The target is ubiquitin-conjugating enzyme E2 2, from leotiomyceta.

Target sequence: MTSAAASLLGRQLKEIQKAKDLPGISCGLVKDNIFEWEVMLMLSDECKYYGGGNWRCLLSFPEDYPHAPPKLTFCDPIPYHPNIYPKTGVLCISILHPSGHDEYGYEDASERWTPIQTPETILLSVVSLMNDPNDSSPANVEAARLWREAQANPKGKEMREWKSRCRALVRQSLGEE

Starting binder: SKRREERIRKLKEAIEYLEKNPDVSEDEMISMAKDLGISEERFRRILPGGIPAKFLYYLKSLLRRLE

Backbone model:
Amino acid sequence: MTSAAASLLGRQLKEIQKAKDLPGISCGLVKDNIFEWEVMLMLSDECKYYGGGNWRCLLSFPEDYPHAPPKLTFCDPIPYHPNIYPKTGVLCISILHPSGHDEYGYEDASERWTPIQTPETILLSVVSLMNDPNDSSPANVEAARLWREAQANPKGKEMREWKSRCRALVRQSLGEE
Amino acid sequence: SKRREERIRKLKEAIEYLEKNPDVSEDEMISMAKDLGISEERFRRILPGGIPAKFLYYLKSLLRRLE
């Protein structure tokens, strides 16, 4: 018997796989489990910092999806990014935070998870975030600080360090070192 | 180098084939990948779901980096 969540995810997976406006996003299942998706984000060279890299992610969906959000985890190499936990790769953004949780009480409740979000909207938001980091909900405090300092002086040492870290990780994501 | 030029030529051939044959099987894509020096393990890691259009996108990105 197929659950309502599994049926919805099956349709959403096919929609992403067929979408012509998502050429750099490839999705499949981990061990044929519809609740666990393996995702490759092949970012355009035009993305400022992480462009040209291949970023593997796991989307883990709850059994009551879409009433609760999935969890998105970046695999190795984990991007150096304000919204990505540096040791686990878990993405920390408001649209993936359950409504009503005090854990994220500092966030605007209207910006949290709602069932209107889809894997497609989530992944497009992730692509946008990789290009334009948000330091308002930091999972990596050091990356958030560096990013803030880099933005304050775009020609300064901090922006050069930011770019250098990003480019090194891009090379690792391609297997080039 | 001659190896780089040969790889570019093979990539262009694979890209043209995929553009004309959007419904190739996963087995055929894996064979094409191997001819390009991409192992089956790497193919599956890079392209979960094994969709030809995503393989085409990937090969185009490789070509841009070599040219």
């Amino acid at each position: 018997m197929t659950s309502a969540a599994a049926s919805l995810l099956g349709r959403q997976l096919k929609e992403i796989q067929k979408a012509k406006d998502l050429p750099g996003i490839s999705c499949g299942l981990v061990k044929d489990n519809i609740f666990e998706w393996e995702v490759m984000l092949m970012l355009s060279d035009e993305c400022k910092y992480y462009g040209g890299g291949n970023w593997r992610c796991l989307l883990s969906f709850p059994e009551d999806y879409p009433h609760a959000p999935p969890k998105l985890t970046f695999c190795d190499p984990i991007p150096y990014h304000p919204n990505i936990y540096p040791k686990t790769g878990v993405l920390c953004i408001s649209i993936l935070h359950p409504s009503g949780h005090d854990e994220y009480g500092y966030e605007d409740a209207s910006e949290r998870w709602t069932p209107i979000q889809t894997p497609e909207t989530i992944l497009l938001s992730v692509v946008s975030l990789m290009n334009d980091p948000n330091d308002s909900s930091p999972a990596n405090v050091e990356a958030a600080r560096l990013w803030r300092e880099a933005q304050a002086n775009p020609k300064g040492k901090e922006m050069r360090e930011w770019k250098s870290r990003c480019r090194a990780l891009v090379r690792q994501s391609l297997g080039e070192e | 180098s001659k190896r780089r030029e040969e790889r570019i030529r093979k990539l262009k051939e694979a890209i043209e084939y995929l553009e004309k044959n959007p419904d190739v099987s996963e087995d055929e894509m894996i064979s094409m990948a191997k001819d390009l020096g991409i192992s089956e393990e790497r193919f599956r890691r890079i392209l979960p779901g094994g969709i030809p259009a995503k393989f085409l996108y990937y090969l185009k990105s490789l070509l841009r980096r070599l040219e």

All structures and binding outcomes here come from computer prediction, and none has been measured.

Q: The baseline, meaning the best design so far, is initially the starting binder. Its Arg45, in helix 3, sits near the like-charged target Arg56. Its loop residue Pro48 lies against target Ser26, Cys27, Glu38, Val39 and Met40. What do Arg45Ile and Pro48Gln do together?

A: The variant ranks lower. Ile45 settles onto the strands Pro48 covered, while Gln48 moves to target Gly28 and Leu29. The binder shifts and loses its contact with target Gln17. Losing proline's fit may be responsible, though the edits are not separated.

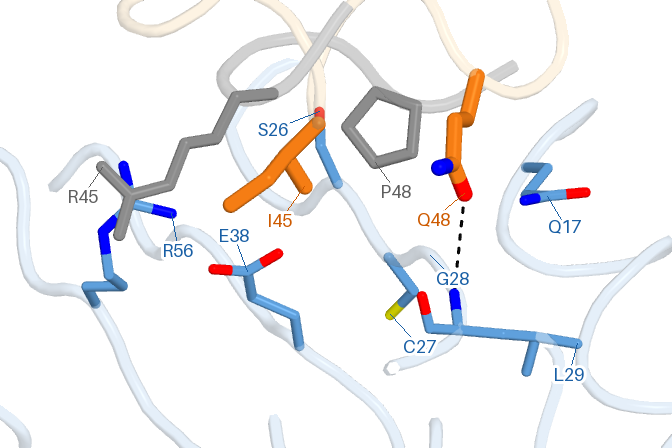
Arg45Ile and Pro48Gln near target Ser26, Glu38 and Arg56, with the old binder laid onto the new pose, old side chains gray, new ones orange and target residues blue. Each close-up shows one of several predicted models, with close polar atoms joined by dashes; a bond that most other predictions lack is treated as absent in the text.

Q: In the binder's loop, Leu47 rests on target Met42. How does Leu47Phe fare?

A: The modelled interface deteriorates. The larger ring rests on the same methionine, so the contacts do not explain the loss.

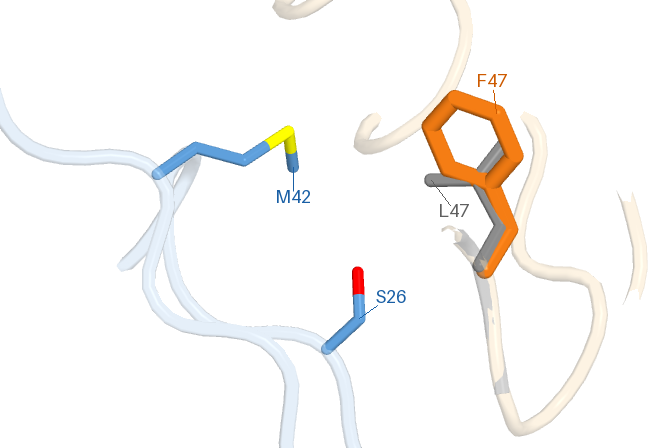
Leu47Phe with target Ser26 and Met42.

Q: Binder Lys54, in helix 4, hydrogen-bonds to the backbone of target Leu22 and Ile25. What follows from Lys54Met?

A: A large predicted loss, with no reliable placement of the binder. Methionine cannot donate side-chain hydrogen bonds, which this stretch of backbone probably needs.

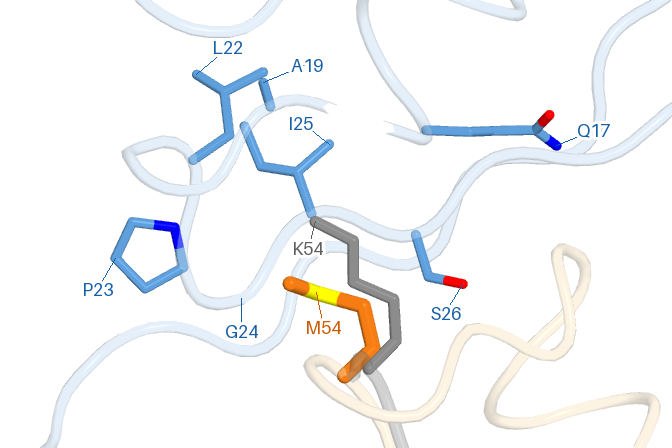
Lys54Met with target Leu22, Ile25 and Ser26.

Q: Ser61, also in helix 4, has no consistent contact with the target. What about Ser61Arg?

A: It ranks higher and becomes the baseline. Arg61 lies against target Met42 and hydrogen-bonds to target Asn54 and the backbone of Leu43, Gly52 and Gly53. Its length and donor-rich tip likely reach partners that serine cannot.

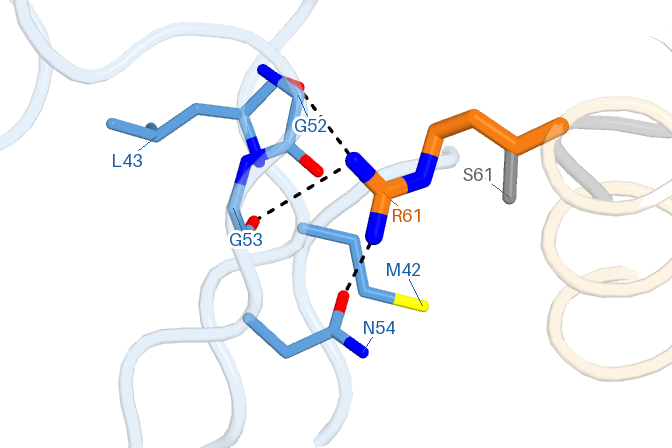
Ser61Arg with target Met42, Leu43, Gly52, Gly53 and Asn54.

Q: Binder Lys54 still bonds to the backbone of target Leu22 and Ile25, and touches Pro23 and Ser26. How does Lys54Asn compare?

A: The modelled interface improves, and the edit is kept. The asparagine hydrogen-bonds to target Ser26 and the backbone of Pro23 and Ile25. Together with the methionine result, this suggests that hydrogen bonding matters here and positive charge is dispensable.

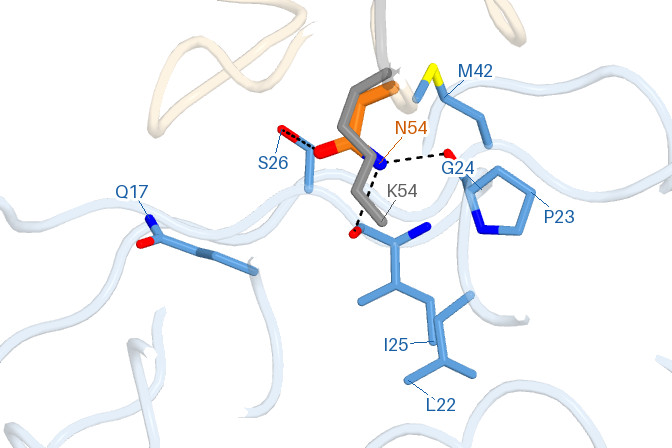
Lys54Asn with target Pro23, Ile25 and Ser26.

Q: The binder's loop residue Gly49 only grazes target Gln17, Cys27 and Gly28. What happens with Gly49Leu?

A: The variant ranks far lower, and no dependable binding position emerges. There may be too little room for leucine, or the loop may need glycine's backbone freedom.

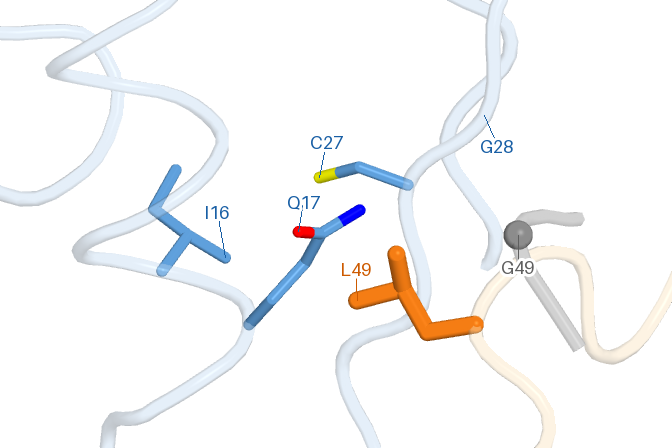
Gly49Leu with target Gln17, Cys27 and Gly28.

Q: Ile46, in helix 3, brushes target Ser26, Met40 and Met42, while Ala53, in helix 4, brushes target Pro23. What comes of Ile46Met with Ala53His?

A: A predicted gain, so both join the baseline. Met46 nestles against target Met40, Met42 and Asn54. His53 hydrogen-bonds to the backbone of target Gln17 and Ala19 and lies against Lys18, Lys20 and Pro23. The added coverage apparently outweighs lost contacts, including binder Leu47's with target Met42, but neither edit can be credited alone.

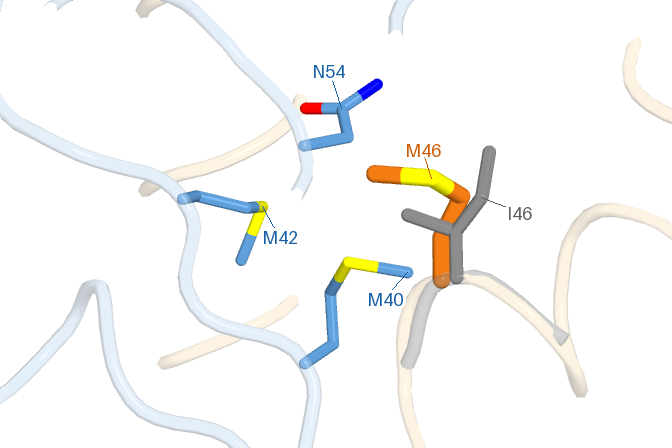
Ile46Met with target Met40, Met42 and Asn54.

Q: Binder Pro48 covers target Ser26, Cys27, Glu38 and Met40. Arg65, in helix 4, forms a salt bridge with target Asp45, bonds to the Gly52 backbone and touches Leu174. What do Pro48Lys and Arg65Lys bring?

A: The modelled interface deteriorates sharply. Lys48 pairs with target Glu38 but leaves Met40, and Lys65 loses both the salt bridge and the backbone bond. The new charge pair seems a poor substitute for proline's fit and arginine's branched tip, though either edit could be responsible.

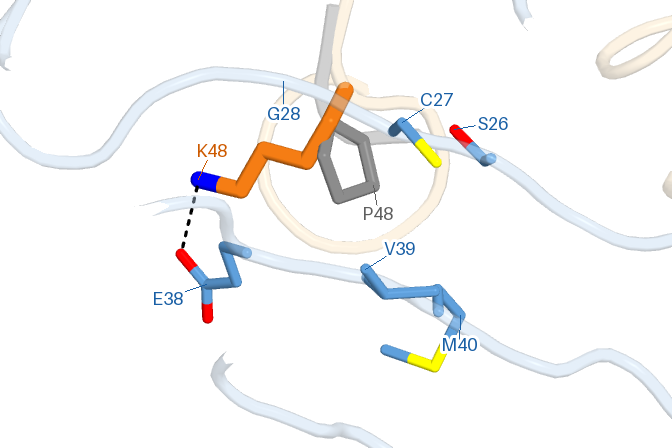
Pro48Lys with target Ser26, Cys27, Glu38 and Met40.

Q: Binder Gly49 still sits lightly beside target Gln17, Cys27 and Gly28. What does Gly49His do?

A: It ranks far lower. His49 presses on target Gln17, while binder His53 loses its bond to that residue. As with leucine, added bulk or a less flexible loop is the likely cause.

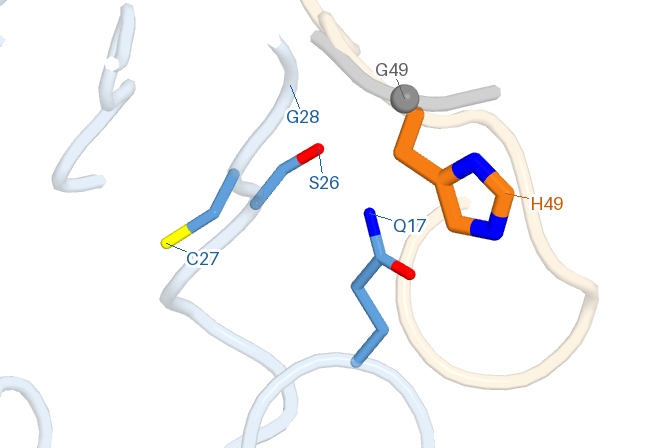
Gly49His with target Gln17, Ser26, Cys27 and Gly28.

Q: Arg64, in helix 4, now makes only glancing contact with target Asp45. What is the effect of Arg64Glu?

A: The ranking hardly moves, and the baseline stays. Glu64 puts a negative charge near the aspartate, perhaps tolerated because this edge of the interface is open to water.

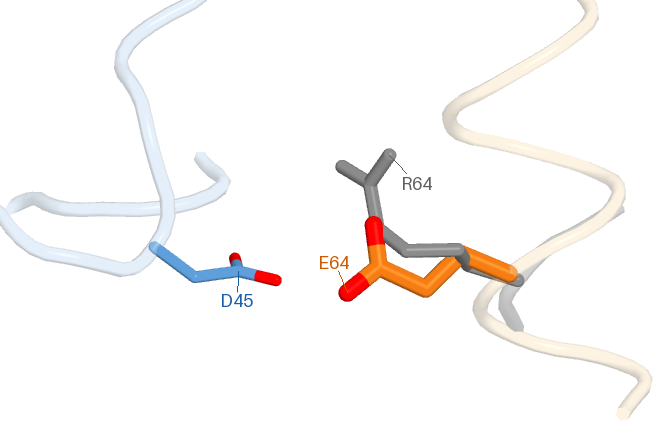
Arg64Glu with target Asp45.

Q: Binder Pro48 rests on the target's strands at Ser26 and Met40, and binder Asn54 bonds to the backbone of target Pro23 and Ile25. How do Pro48Asn and Asn54Gln fare?

A: The predicted loss is large. Asn48 hydrogen-bonds to target Leu29 and Glu38 but gives up Ser26 and Met40. Gln54 still bonds to the target backbone, at Leu22, Gly24 and Ile25, so the missing proline is the likelier, though unproven, cause.

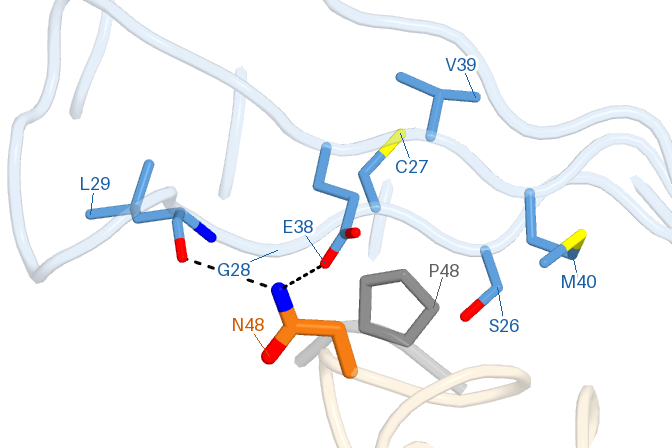
Pro48Asn with target Gly28, Leu29, Glu38 and Met40.

Q: Binder His53 bonds to target Gln17 and Ala19. Tyr57, in helix 4, lies across target Pro23, Gly24 and Met42 and bonds to the Met42 backbone. What about His53Gln with Tyr57Glu?

A: This variant ranks far lower. Gln53 keeps only target Lys20, and Glu57 scarcely meets tyrosine's former partners. Flexible polar chains probably cannot replace the rings' flat surfaces, although each edit's share is unknown.

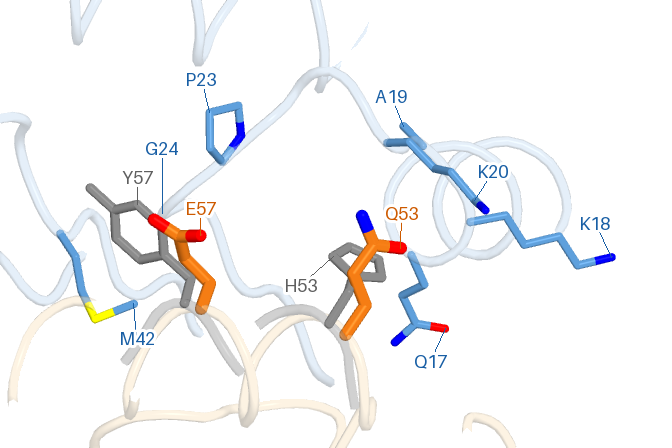
His53Gln and Tyr57Glu with target Gln17, Lys20, Pro23 and Met42.

Q: Binder Tyr57 and Arg61 both touch target Met42, and Arg61 also bonds to target Gly52, Gly53 and Asn54. What results from Tyr57Gln with Arg61Met?

A: A steep predicted loss, leaving the binder's position uncertain. An aromatic surface and a hydrogen-bonding tip disappear together, and either might account for it.

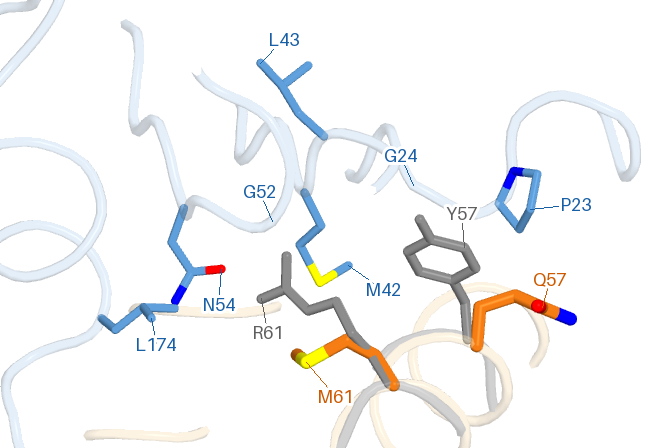
Tyr57Gln and Arg61Met near target Pro23, Met42 and Gly52, with the variant laid onto the earlier design's pose.

Q: Binder Arg64 remains loosely in touch with target Asp45. How does Arg64Gln compare?

A: It ranks about level and is not adopted. Gln64 also just skims the aspartate. Positive, negative and neutral side chains perform alike, suggesting that this position contributes little.

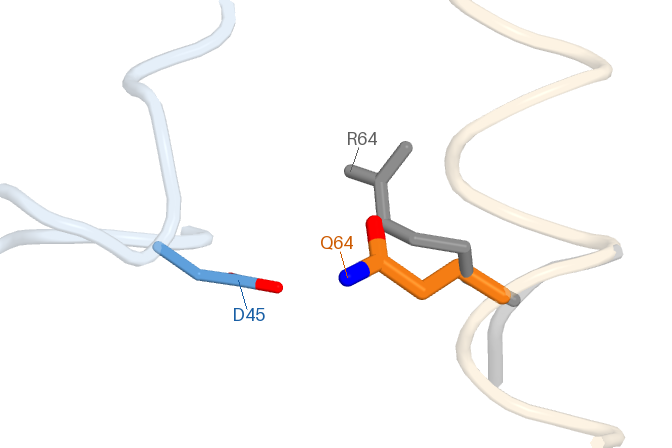
Arg64Gln with target Asp45.

Q: Binder Pro48 lies against target Ser26, Cys27, Glu38 and Met40, and binder His53 against target Lys18, Lys20 and Pro23. What do Pro48Glu and His53Thr do?

A: The variant ranks far lower, without a trustworthy bound arrangement. Glutamate may repel target Glu38, and threonine may be too short for histidine's bonds, but the pair cannot distinguish these explanations.

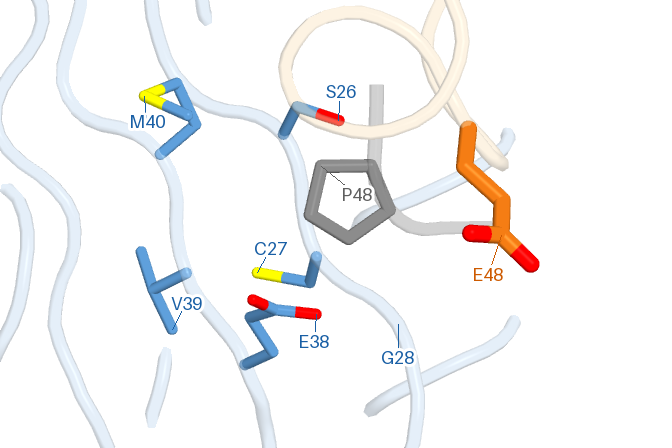
Pro48Glu with target Ser26, Cys27, Glu38 and Met40.

Q: Binder Met46 touches target Met40, Met42 and Asn54. What happens with Met46Asn?

A: There is no clear predicted gain or loss, so Met46 stays. Asn46 keeps only target Met42. Methionine's wider contact seems dispensable, hinting that His53 supplied more of their earlier joint gain.

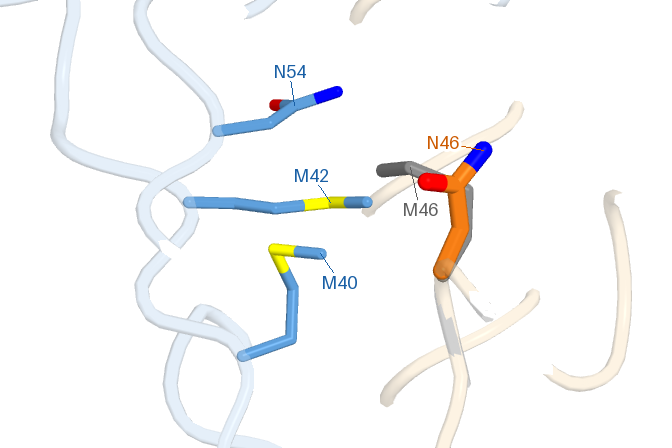
Met46Asn with target Met40, Met42 and Asn54.

Q: Besides covering the target's strands, binder Pro48 makes a backbone hydrogen bond to target Ser26. What does Pro48Gly do alone?

A: The modelled interface deteriorates greatly. Gly48 only skirts target Ser26 and Cys27, and binder Arg42, His53 and Asn54 lose bonds to target Leu174, Gln17 and Pro23, respectively. This edit isolates the proline, whose ring likely both fits the surface and stiffens the loop.

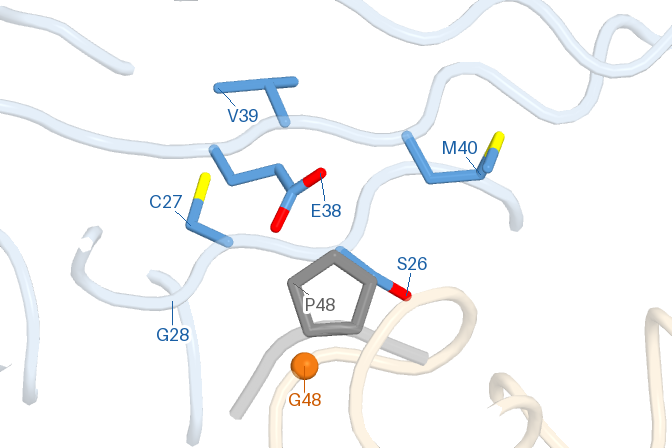
Pro48Gly with target Ser26, Cys27, Glu38 and Met40.

Q: Binder Arg45 lies against target Arg56 despite their shared charge. How does Arg45Val fare?

A: The ranking is essentially unchanged, and the baseline stands. Val45 only brushes target Met40 and Arg56, so reduced repulsion may be offset by lost packing.

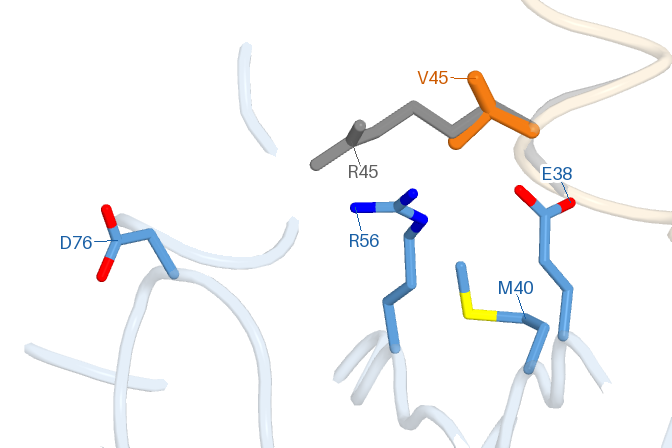
Arg45Val with target Met40 and Arg56.

The best design overall carries Ile46Met, Ala53His, Lys54Asn and Ser61Arg. It ranks far higher than the starting binder, and its interface is predicted with confidence.

Final binder: SKRREERIRKLKEAIEYLEKNPDVSEDEMISMAKDLGISEERFRRMLPGGIPHNFLYYLKRLLRRLE

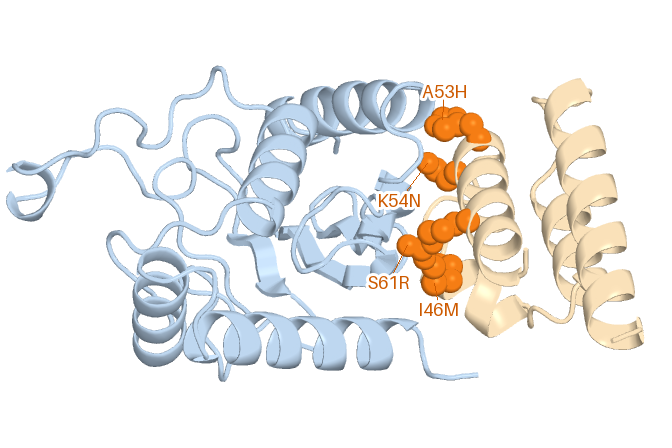
The final complex, with the target pale blue, the binder pale orange and side chains that differ from the start as orange spheres.

The predictions favor a binder that pairs close packing with hydrogen bonds to the target's exposed backbone. Its loop needs Pro48 on the strands around target Ser26 and Met40, followed by Gly49. Helix 4 does best with a short amide at 54 for target Pro23 and Ile25, and a long donor, arginine, at 61 for target Gly52, Gly53 and Asn54.

The predictions also favor keeping binder His53 by target Gln17, Tyr57 over target Pro23 and Met42, and Arg65 by target Asp45, though these were changed only in paired edits. Binder positions 45, 46 and 64 tolerate some variety. The changes to avoid are replacing Pro48, adding bulk at 49, enlarging Leu47 to phenylalanine and removing the hydrogen-bond donor at 54.